The target was an ADF-H (actin-depolymerizing factor homology) domain-containing protein from Mortierellaceae, and the binder was a 79-residue minibinder.

Target sequence: MSQTCDVDPALLEKLEAFRFAKRSKGNATIICKINKEGLLIVEEHDQDNLSIDALAHLLPDNTPRYIVLSYELKHDDGRQSFPLVFLYYSPNGVKPEFNVLYASAKTYFQNKVGLGKVFDLQDSDDLTDAWLRAKLLK

Starting binder: SALERLVRRMIAFMKRSGGQVAREISKEKDPYVRRKALRYLRWVRSSKNLRELVFVLTPRIESRAVSLLLRIFLRFGAN

Predicted complex (target, then binder):
């Protein structure tokens, strides 16, 4: 059977650049959504230097999102790293059709993006620096 | 943009008059909307990063929580 959604070629280009960019400061993110009309995963936001608090407040209440994140991780010894994270945002109260659509396309998109750290997020209130640190410093 | 300028004015009002904004939020009947609007208010009042505040609130302006905040601003803070 075919995959549920394709990925916008312009977005694929950005994801490639995002994956291999050299970073020295701040968080960077690409927030992606499904364009229901064409069943196409498209860019919603592309932002450098965005705090996790701002990212959390940007997420919609009733619709899932795929979030590609380069996180500025400050280690206890003073070193910094910039791990790449795929966040699957699936809030409570989403219409079943959107839940099914995003869930069905998740694995395909996750493989296209090629990031090894994948976390689920069901409440934007949970998206905090502390939460990310706990997941990334295990 | 004209929308971003409006959002900046709303942010300034929320920082200046947070108590009044919180009182008006409490009148909202839907507890989910009250909770979300209070989250935005707390974030706006604690953040010094105007760029982020404008960037987030502008695309969210038609959400129920942010539109409630905008209506409060237009009623009490636009004069």
């Amino acid at each position: 059977m075919s995959q549920t959604c394709d990925v916008d070629p312009a977005l694929l280009e950005k994801l490639e650049a995002f994956r291999f960019a050299k970073r020295s400061k701040g968080n960077a993110t690409i927030i992606c959504k499904i364009n229901k009309e064409g069943l196409l995963i498209v860019e919603e936001h592309d932002q450098d230097n965005l705090s996790i608090d701002a990212l959390a407040h940007l997420l919609p209440d009733n619709t899932p999102r795929y979030i590609v994140l380069s996180y500025e991780l400050k280690h206890d010894d003073g070193r910094q790293s910039f791990p790449l994270v795929f966040l699957y945002y699936s809030p409570n109260g989403v219409k079943p059709e959107f839940n099914v659509l995003y869930a069905s396309a998740k694995t395909y998109f996750q493989n296209k993006v090629g990031l090894g750290k994948v976390f689920d997020l069901q409440d934007s209130d949970d998206l905090t620096d502390a939460w990310l640190r706990a997941k990334l410093l295990k | 943009s004209a929308l971003e300028r409006l959002v900046r004015r709303m942010i300034a009002f929320m920082k200046r008059s947070g108590g009044q904004v919180a009182r008006e939020i409490s009148k909202e009947k839907d507890p989910y909307v009250r909770r979300k609007a209070l989250r935005y208010l707390r974030w706006v009042r604690s953040s010094k990063n105007l760029r982020e505040l404008v960037f987030v609130l502008t695309p969210r302006i038609e959400s129920r929580a942010v539109s409630l905040l905008l209506r409060i601003f237009l009623r009490f803070g636009a004069n």

The site ran from a target strand bearing His45 and Gln47, through a loop with Asn49, Leu50 and Ser51, into a helix presenting Asp53, Ala54, His57 and Leu58. Beyond lay Pro60, Asp61 and an acidic patch formed by Asp123, Ser124 and Asp125. The binder faced this surface with its third and fourth helices.

All structures and binding effects here came from calculation, not experiment. Each candidate carried replacements in the binder and was compared with the baseline, the best design up to that point.

## Candidate 1: Glu52Asp

Glu52, in the binder's fourth helix, packed against the target's Leu50, Ser51 and Ala54 and hydrogen-bonded to Ser51's side chain and backbone. Shortening it was predicted to destabilize the complex, so the baseline stayed.

Aspartate kept the hydrogen bonds but packed only on Ala54. Elsewhere, binder Lys36 gained contact with target Asp61, while binder Tyr40 lost its hydrogen bond and binder Arg60 its contacts. The shorter side chain probably held Ser51 at the cost of shifting the binder.

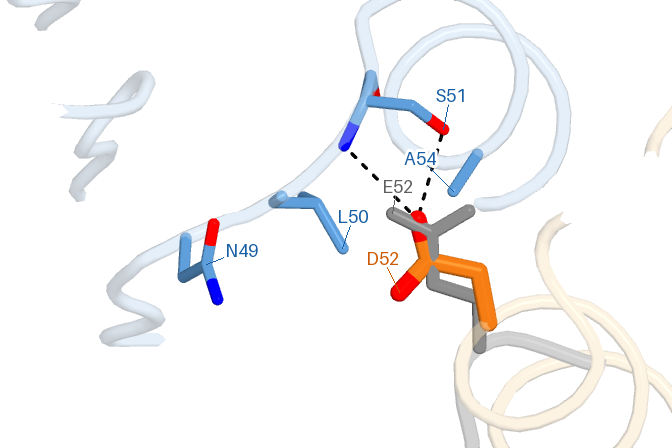
Glu52Asp beside target Leu50, Ser51 and Ala54, with the old side chain gray, the new one orange and target residues blue. Only one of the repeated predictions is pictured each time, with dashes for its possible hydrogen bonds; the text counts only contacts that most of the models share.

## Candidate 2: Lys36His/Val56Tyr

Lys36, in the third helix, only grazed the target's Asp61, Ser124 and Asp125, while Val56, in the fourth, sat against its Ala54, His57 and Leu58. The calculation strongly disfavored the pair, which was dropped.

No reliable binding pose emerged. Tyrosine may have been too bulky against the target helix, though losing a positive charge near the aspartates could also have mattered.

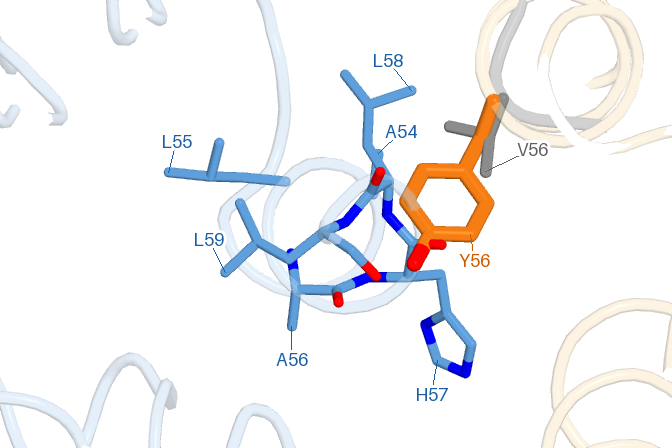
Val56Tyr laid onto the earlier design's pose, near target Ala54, His57 and Leu58.

## Candidate 3: Arg39Glu/Phe55Arg

Arg39, in the third helix, formed a salt bridge with target Asp125. Phe55, in the fourth, rested on the target's His45, Gln47, Leu50 and Leu58. The modelled interface deteriorated sharply, and neither replacement was kept.

The binder could not be placed with confidence. Either change was a plausible cause, since one pointed an acid at an acid and the other put a charge against leucines.

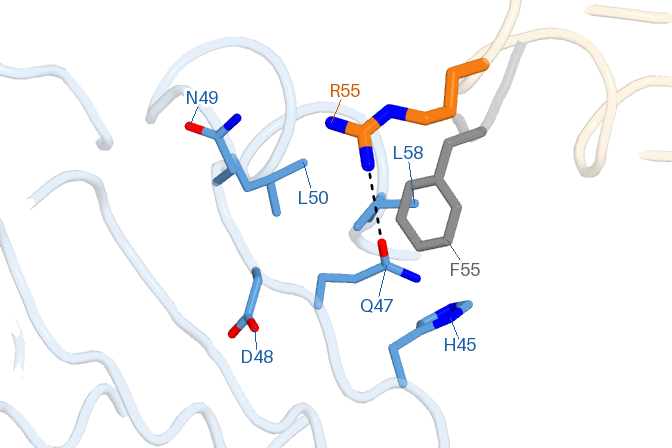
Phe55Arg among target His45, Gln47, Leu50 and Leu58.

## Candidate 4: Tyr32Trp/Arg39Gly

Tyr32, in the third helix, packed on and hydrogen-bonded to target Asp61, and Arg39 paired with target Asp125. This combination was predicted to stabilize the complex and became the baseline.

Trp32 kept the packing without the hydrogen bond. Gly39 gave up the salt bridge, but its backbone hydrogen-bonded to target His57. Removing the side chain may have let the helix settle closer, although this candidate could not divide the credit between its replacements.

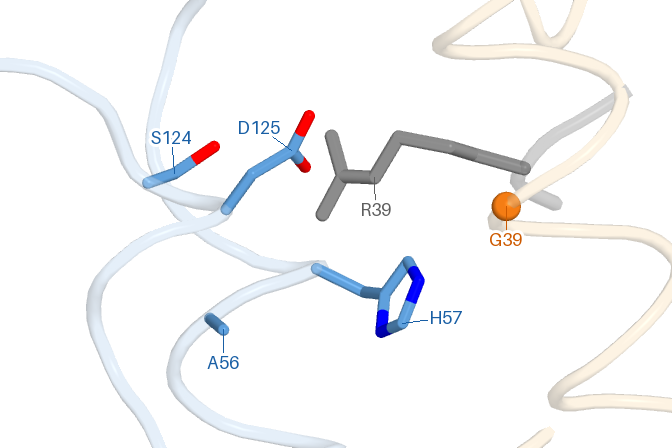
Arg39Gly near target His57, Ser124 and Asp125.

## Candidate 5: Trp32Tyr/Tyr40Ser

Trp32 lay against target Asp61, while Tyr40, on the same helix, packed on target His57 and hydrogen-bonded to its backbone. The change was expected to reduce affinity and was not adopted.

Tyr32 recovered its bond to Asp61, but Ser40 scarcely reached His57, and binder Arg51 lost a hydrogen bond to the backbone of target Asn49. Losing the ring at position 40 seemed the likelier cause, though it was not tested alone.

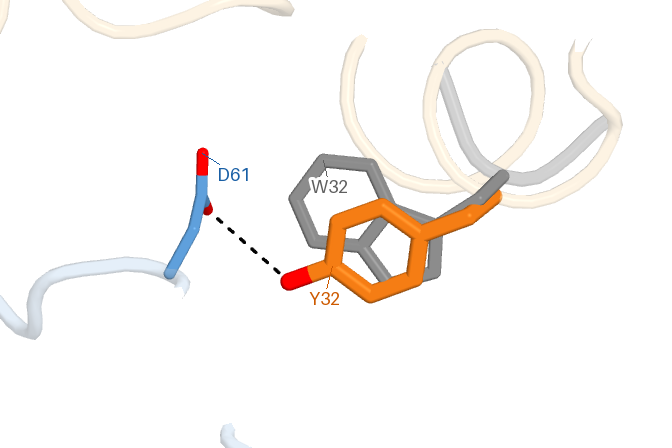
Trp32Tyr next to target Asp61.

## Candidate 6: Gly39Gln

Gly39 met target His57 through its backbone. Adding a side chain was strongly disfavored by the calculation, and glycine stayed.

Glutamine hydrogen-bonded to target Asp125, but the His57 bond disappeared, as did the salt bridges that binder Arg35 and Lys36 made with target Asp123 in the baseline. This suggested that leaving room at position 39 helped the neighboring residues reach the acidic patch.

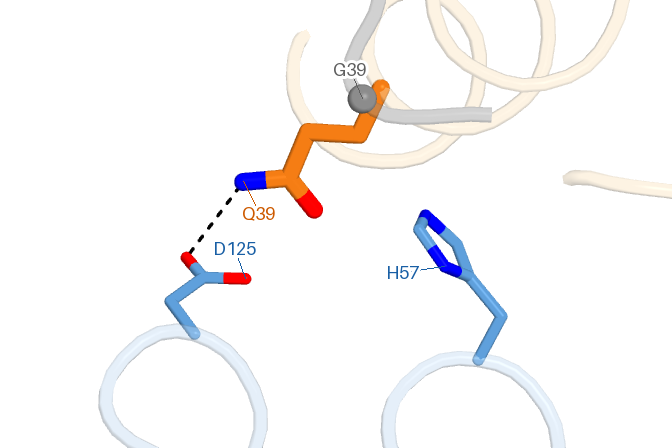
Gly39Gln with target His57 and Asp125.

## Candidate 7: Arg35His/Val56Leu

Arg35, in the third helix, formed salt bridges with target Asp123 and Asp125, and Val56 touched the target's Ala54, His57 and Leu58. The pair was predicted to destabilize the complex severely and was discarded.

There was no dependable pose to inspect. Histidine, shorter and mostly neutral, would be a poor partner for the aspartates, and leucine may have crowded the target helix.

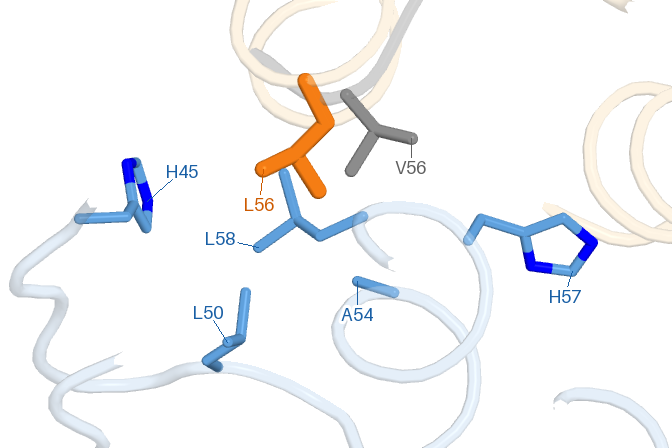
Val56Leu facing target Ala54, His57 and Leu58.

## Candidate 8: Phe55Val

Phe55 covered the target's His45, Gln47, Leu50 and Leu58. With valine, predicted affinity was essentially unchanged, so the baseline stood.

Val55 touched only Gln47. Binder Pro59 gained packing on target His45, while binder Arg35 and Lys36 lost their bridges to target Asp123. The contacts did not explain why those losses cost so little, but the ring was apparently dispensable.

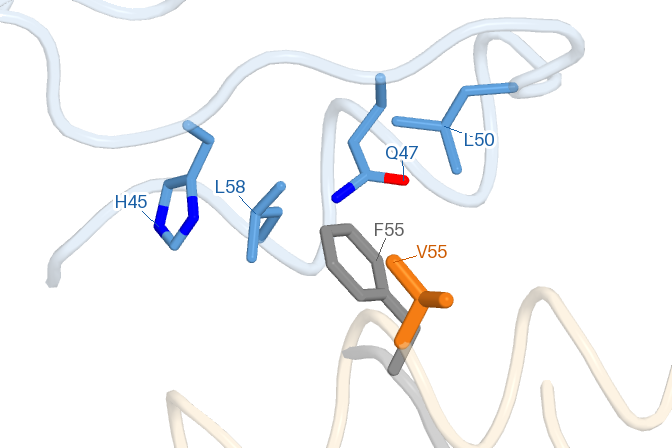
Phe55Val beside target His45, Gln47, Leu50 and Leu58.

## Candidate 9: Trp43His/Arg60Phe

Trp43, in the third helix, lay across the target's Asp53, Ala54 and His57. Arg60, in the fourth, packed on target Leu58 and Pro60 and formed a salt bridge with Asp61. The calculation came out heavily against this candidate, which was set aside.

Its docking was too uncertain to interpret. A smaller, more polar ring and a forfeited charge pair could each have contributed.

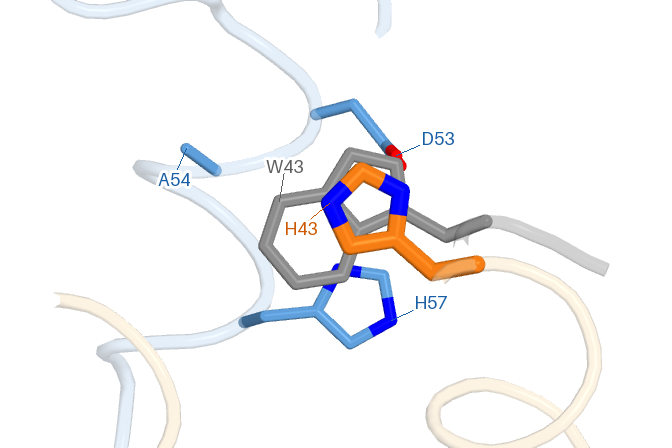
Trp43His over target Asp53, Ala54 and His57.

## Candidate 10: Arg51Tyr/Glu52Tyr

Arg51, in the fourth helix, hydrogen-bonded to the backbone of target Asn49, while Glu52 held target Ser51 and packed on Leu50 and Ala54. A large drop in affinity was expected, and both original residues stayed.

No convincing pose was found. The bulky rings probably could not reproduce the hydrogen bonds that flexible, charged side chains made with this loop.

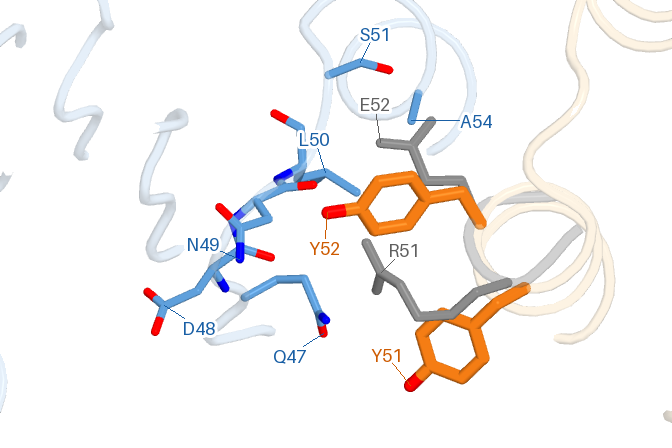
Arg51Tyr/Glu52Tyr laid onto the earlier design's pose, near target Asn49, Leu50, Ser51 and Ala54.

## Candidate 11: Glu52Ile/Phe55Tyr

Glu52 was bonded to target Ser51, and Phe55 occupied the neighboring surface around target Leu50 and Leu58. The modelled interface deteriorated badly, leaving the baseline in place.

Again the binder lacked a trustworthy placement. Isoleucine's side chain could not hydrogen-bond to Ser51, while tyrosine added a hydroxyl that might not have fitted.

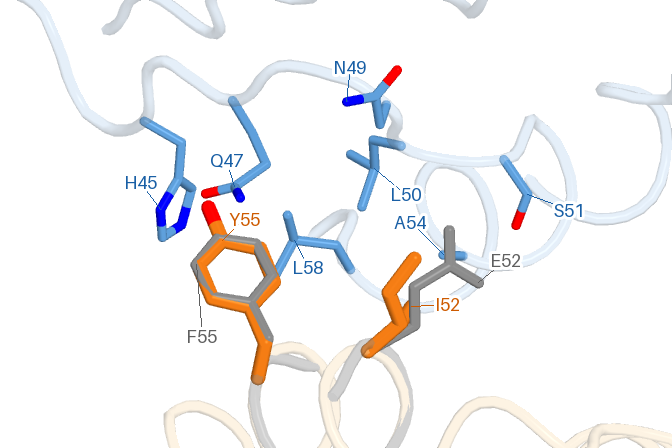
Glu52Ile/Phe55Tyr laid onto the earlier design's pose, near target His45, Gln47, Ser51 and Leu58.

## Candidate 12: Phe55Tyr

Here Phe55, with its contacts to target His45, Gln47, Leu50 and Leu58, was replaced alone. The calculation was indifferent, and phenylalanine was retained.

Tyr55 gained a hydrogen bond to His45 and lost the Leu50 packing, apparently an even trade. That tolerance pointed to Glu52Ile as the main liability in the previous candidate.

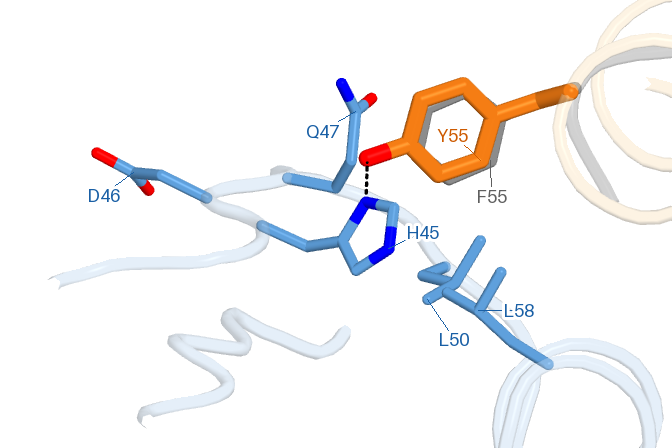
Phe55Tyr among target His45, Gln47, Leu50 and Leu58.

## Candidate 13: Pro59Asn

Pro59, in the fourth helix, only brushed target Leu58 in the baseline. Asparagine was expected to enhance affinity and was carried forward.

Asn59 packed on target His45 and Leu58. Besides making fuller contact, it restored the backbone NH that proline lacks, which may have relieved strain in the helix.

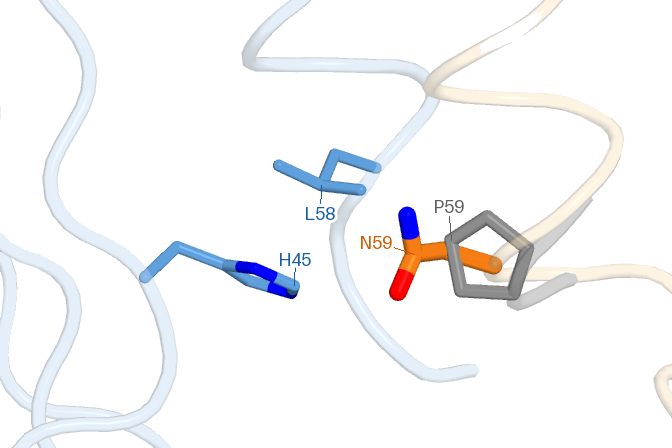
Pro59Asn beside target His45 and Leu58.

## Candidate 14: Asn59Gln

Asn59 rested against target His45 and Leu58. Lengthening it left the predicted stability of the complex about the same, so asparagine stayed.

Glutamine touched the same residues, suggesting that the exact length of the amide mattered little here.

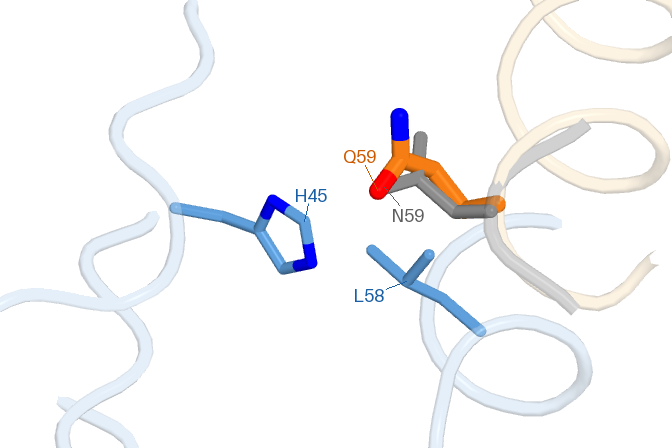
Asn59Gln with target His45 and Leu58.

## Candidate 15: Glu62Lys

Glu62, in a binder loop, had no persistent contact with the target. Reversing its charge was favored by the calculation, making this the new baseline.

Lys62 made no lasting contact either, so direct interactions did not explain the gain. Longer-range attraction to the acidic target surface was one possibility.

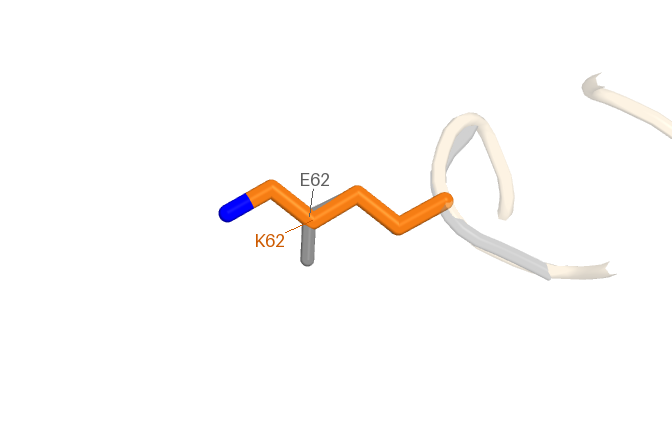
Glu62Lys, with no target residue close enough to be drawn.

## Candidate 16: Ser26Ala/Trp43Phe

Ser26, in the second helix, made no regular target contact, whereas Trp43 covered the target's Asp53, Ala54 and His57. The modelled interface neither improved nor deteriorated appreciably, and the baseline was kept.

Ala26 stayed out of the interface, and Phe43 preserved tryptophan's contacts. A single hydrophobic ring seemed sufficient on this face of the target helix.

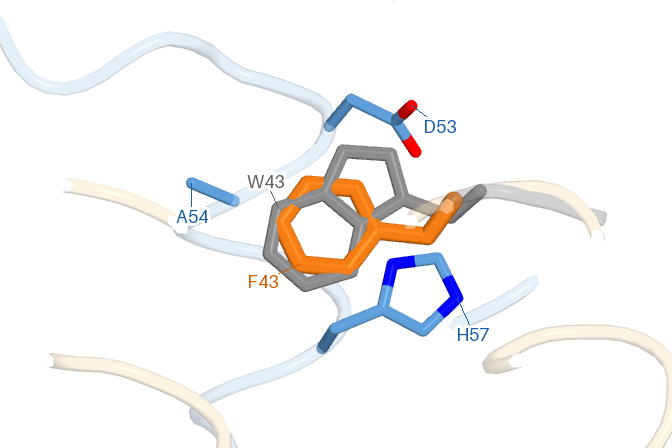
Trp43Phe over target Asp53, Ala54 and His57.

## Candidate 17: Phe55Lys

In this baseline, Phe55 packed on the target's His45, Gln47 and Leu58. Lysine was predicted to destabilize the complex greatly and was not kept.

Lys55 packed on and hydrogen-bonded to Gln47 alone. Since valine had also lost the other contacts without penalty on an earlier baseline, the likelier problem was a positive charge on a partly hydrophobic surface.

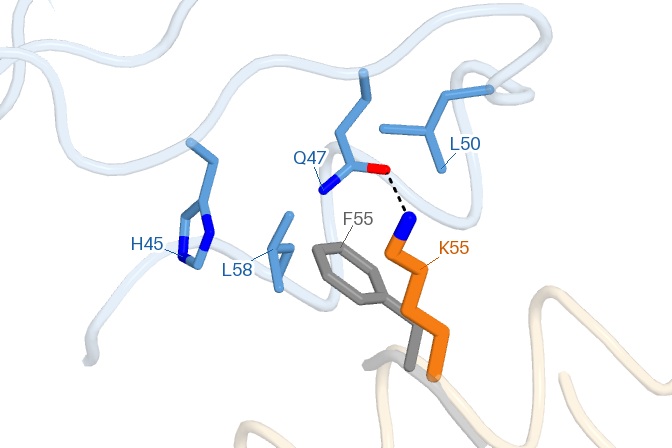
Phe55Lys near target His45, Gln47, Leu50 and Leu58.

## The resulting design

The best design was candidate 15, carrying Tyr32Trp/Arg39Gly/Pro59Asn/Glu62Lys. The calculation favored it strongly over the start and gave it a confident interface.

Final binder: SALERLVRRMIAFMKRSGGQVAREISKEKDPWVRRKALGYLRWVRSSKNLRELVFVLTNRIKSRAVSLLLRIFLRFGAN

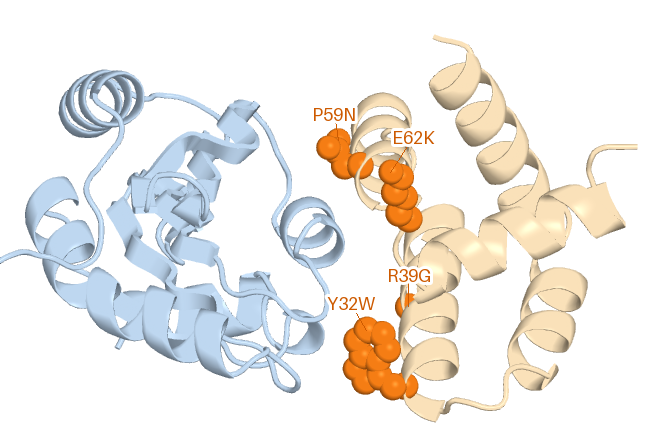
The whole final complex, with the target pale blue, the binder pale orange and side chains that differ from the start as orange spheres.

## What the target wanted

Against the target helix around Ala54 and His57, the predictions favored aromatic rings at binder positions 40 and 43, with tryptophan or phenylalanine serving at 43, and a compact valine at 56. Glycine at 39 bonded to His57 through its backbone and apparently left useful room.

The target's acids were met by positive side chains: binder Arg35 and Lys36 paired with Asp123 and Asp125, and binder Arg60 with Asp61, on which binder Trp32 also packed. Lysine was preferred to glutamate at 62, even without direct contact.

Along the target's Asn49 to Ser51 loop, binder Arg51 and Glu52 supplied hydrogen bonds, and glutamate's length appeared to matter. Near target His45 and Leu58, the predictions accepted phenylalanine, tyrosine or valine at binder position 55 and favored an amide over proline at 59.

The clearest things to avoid, by these calculations, were glutamine at 39, lysine at 55 and a shortened or hydrophobic residue at 52. Larger residues at 56 and substitutions at 35, 36, 40, 51 and 60 also looked risky, but were tested only in pairs.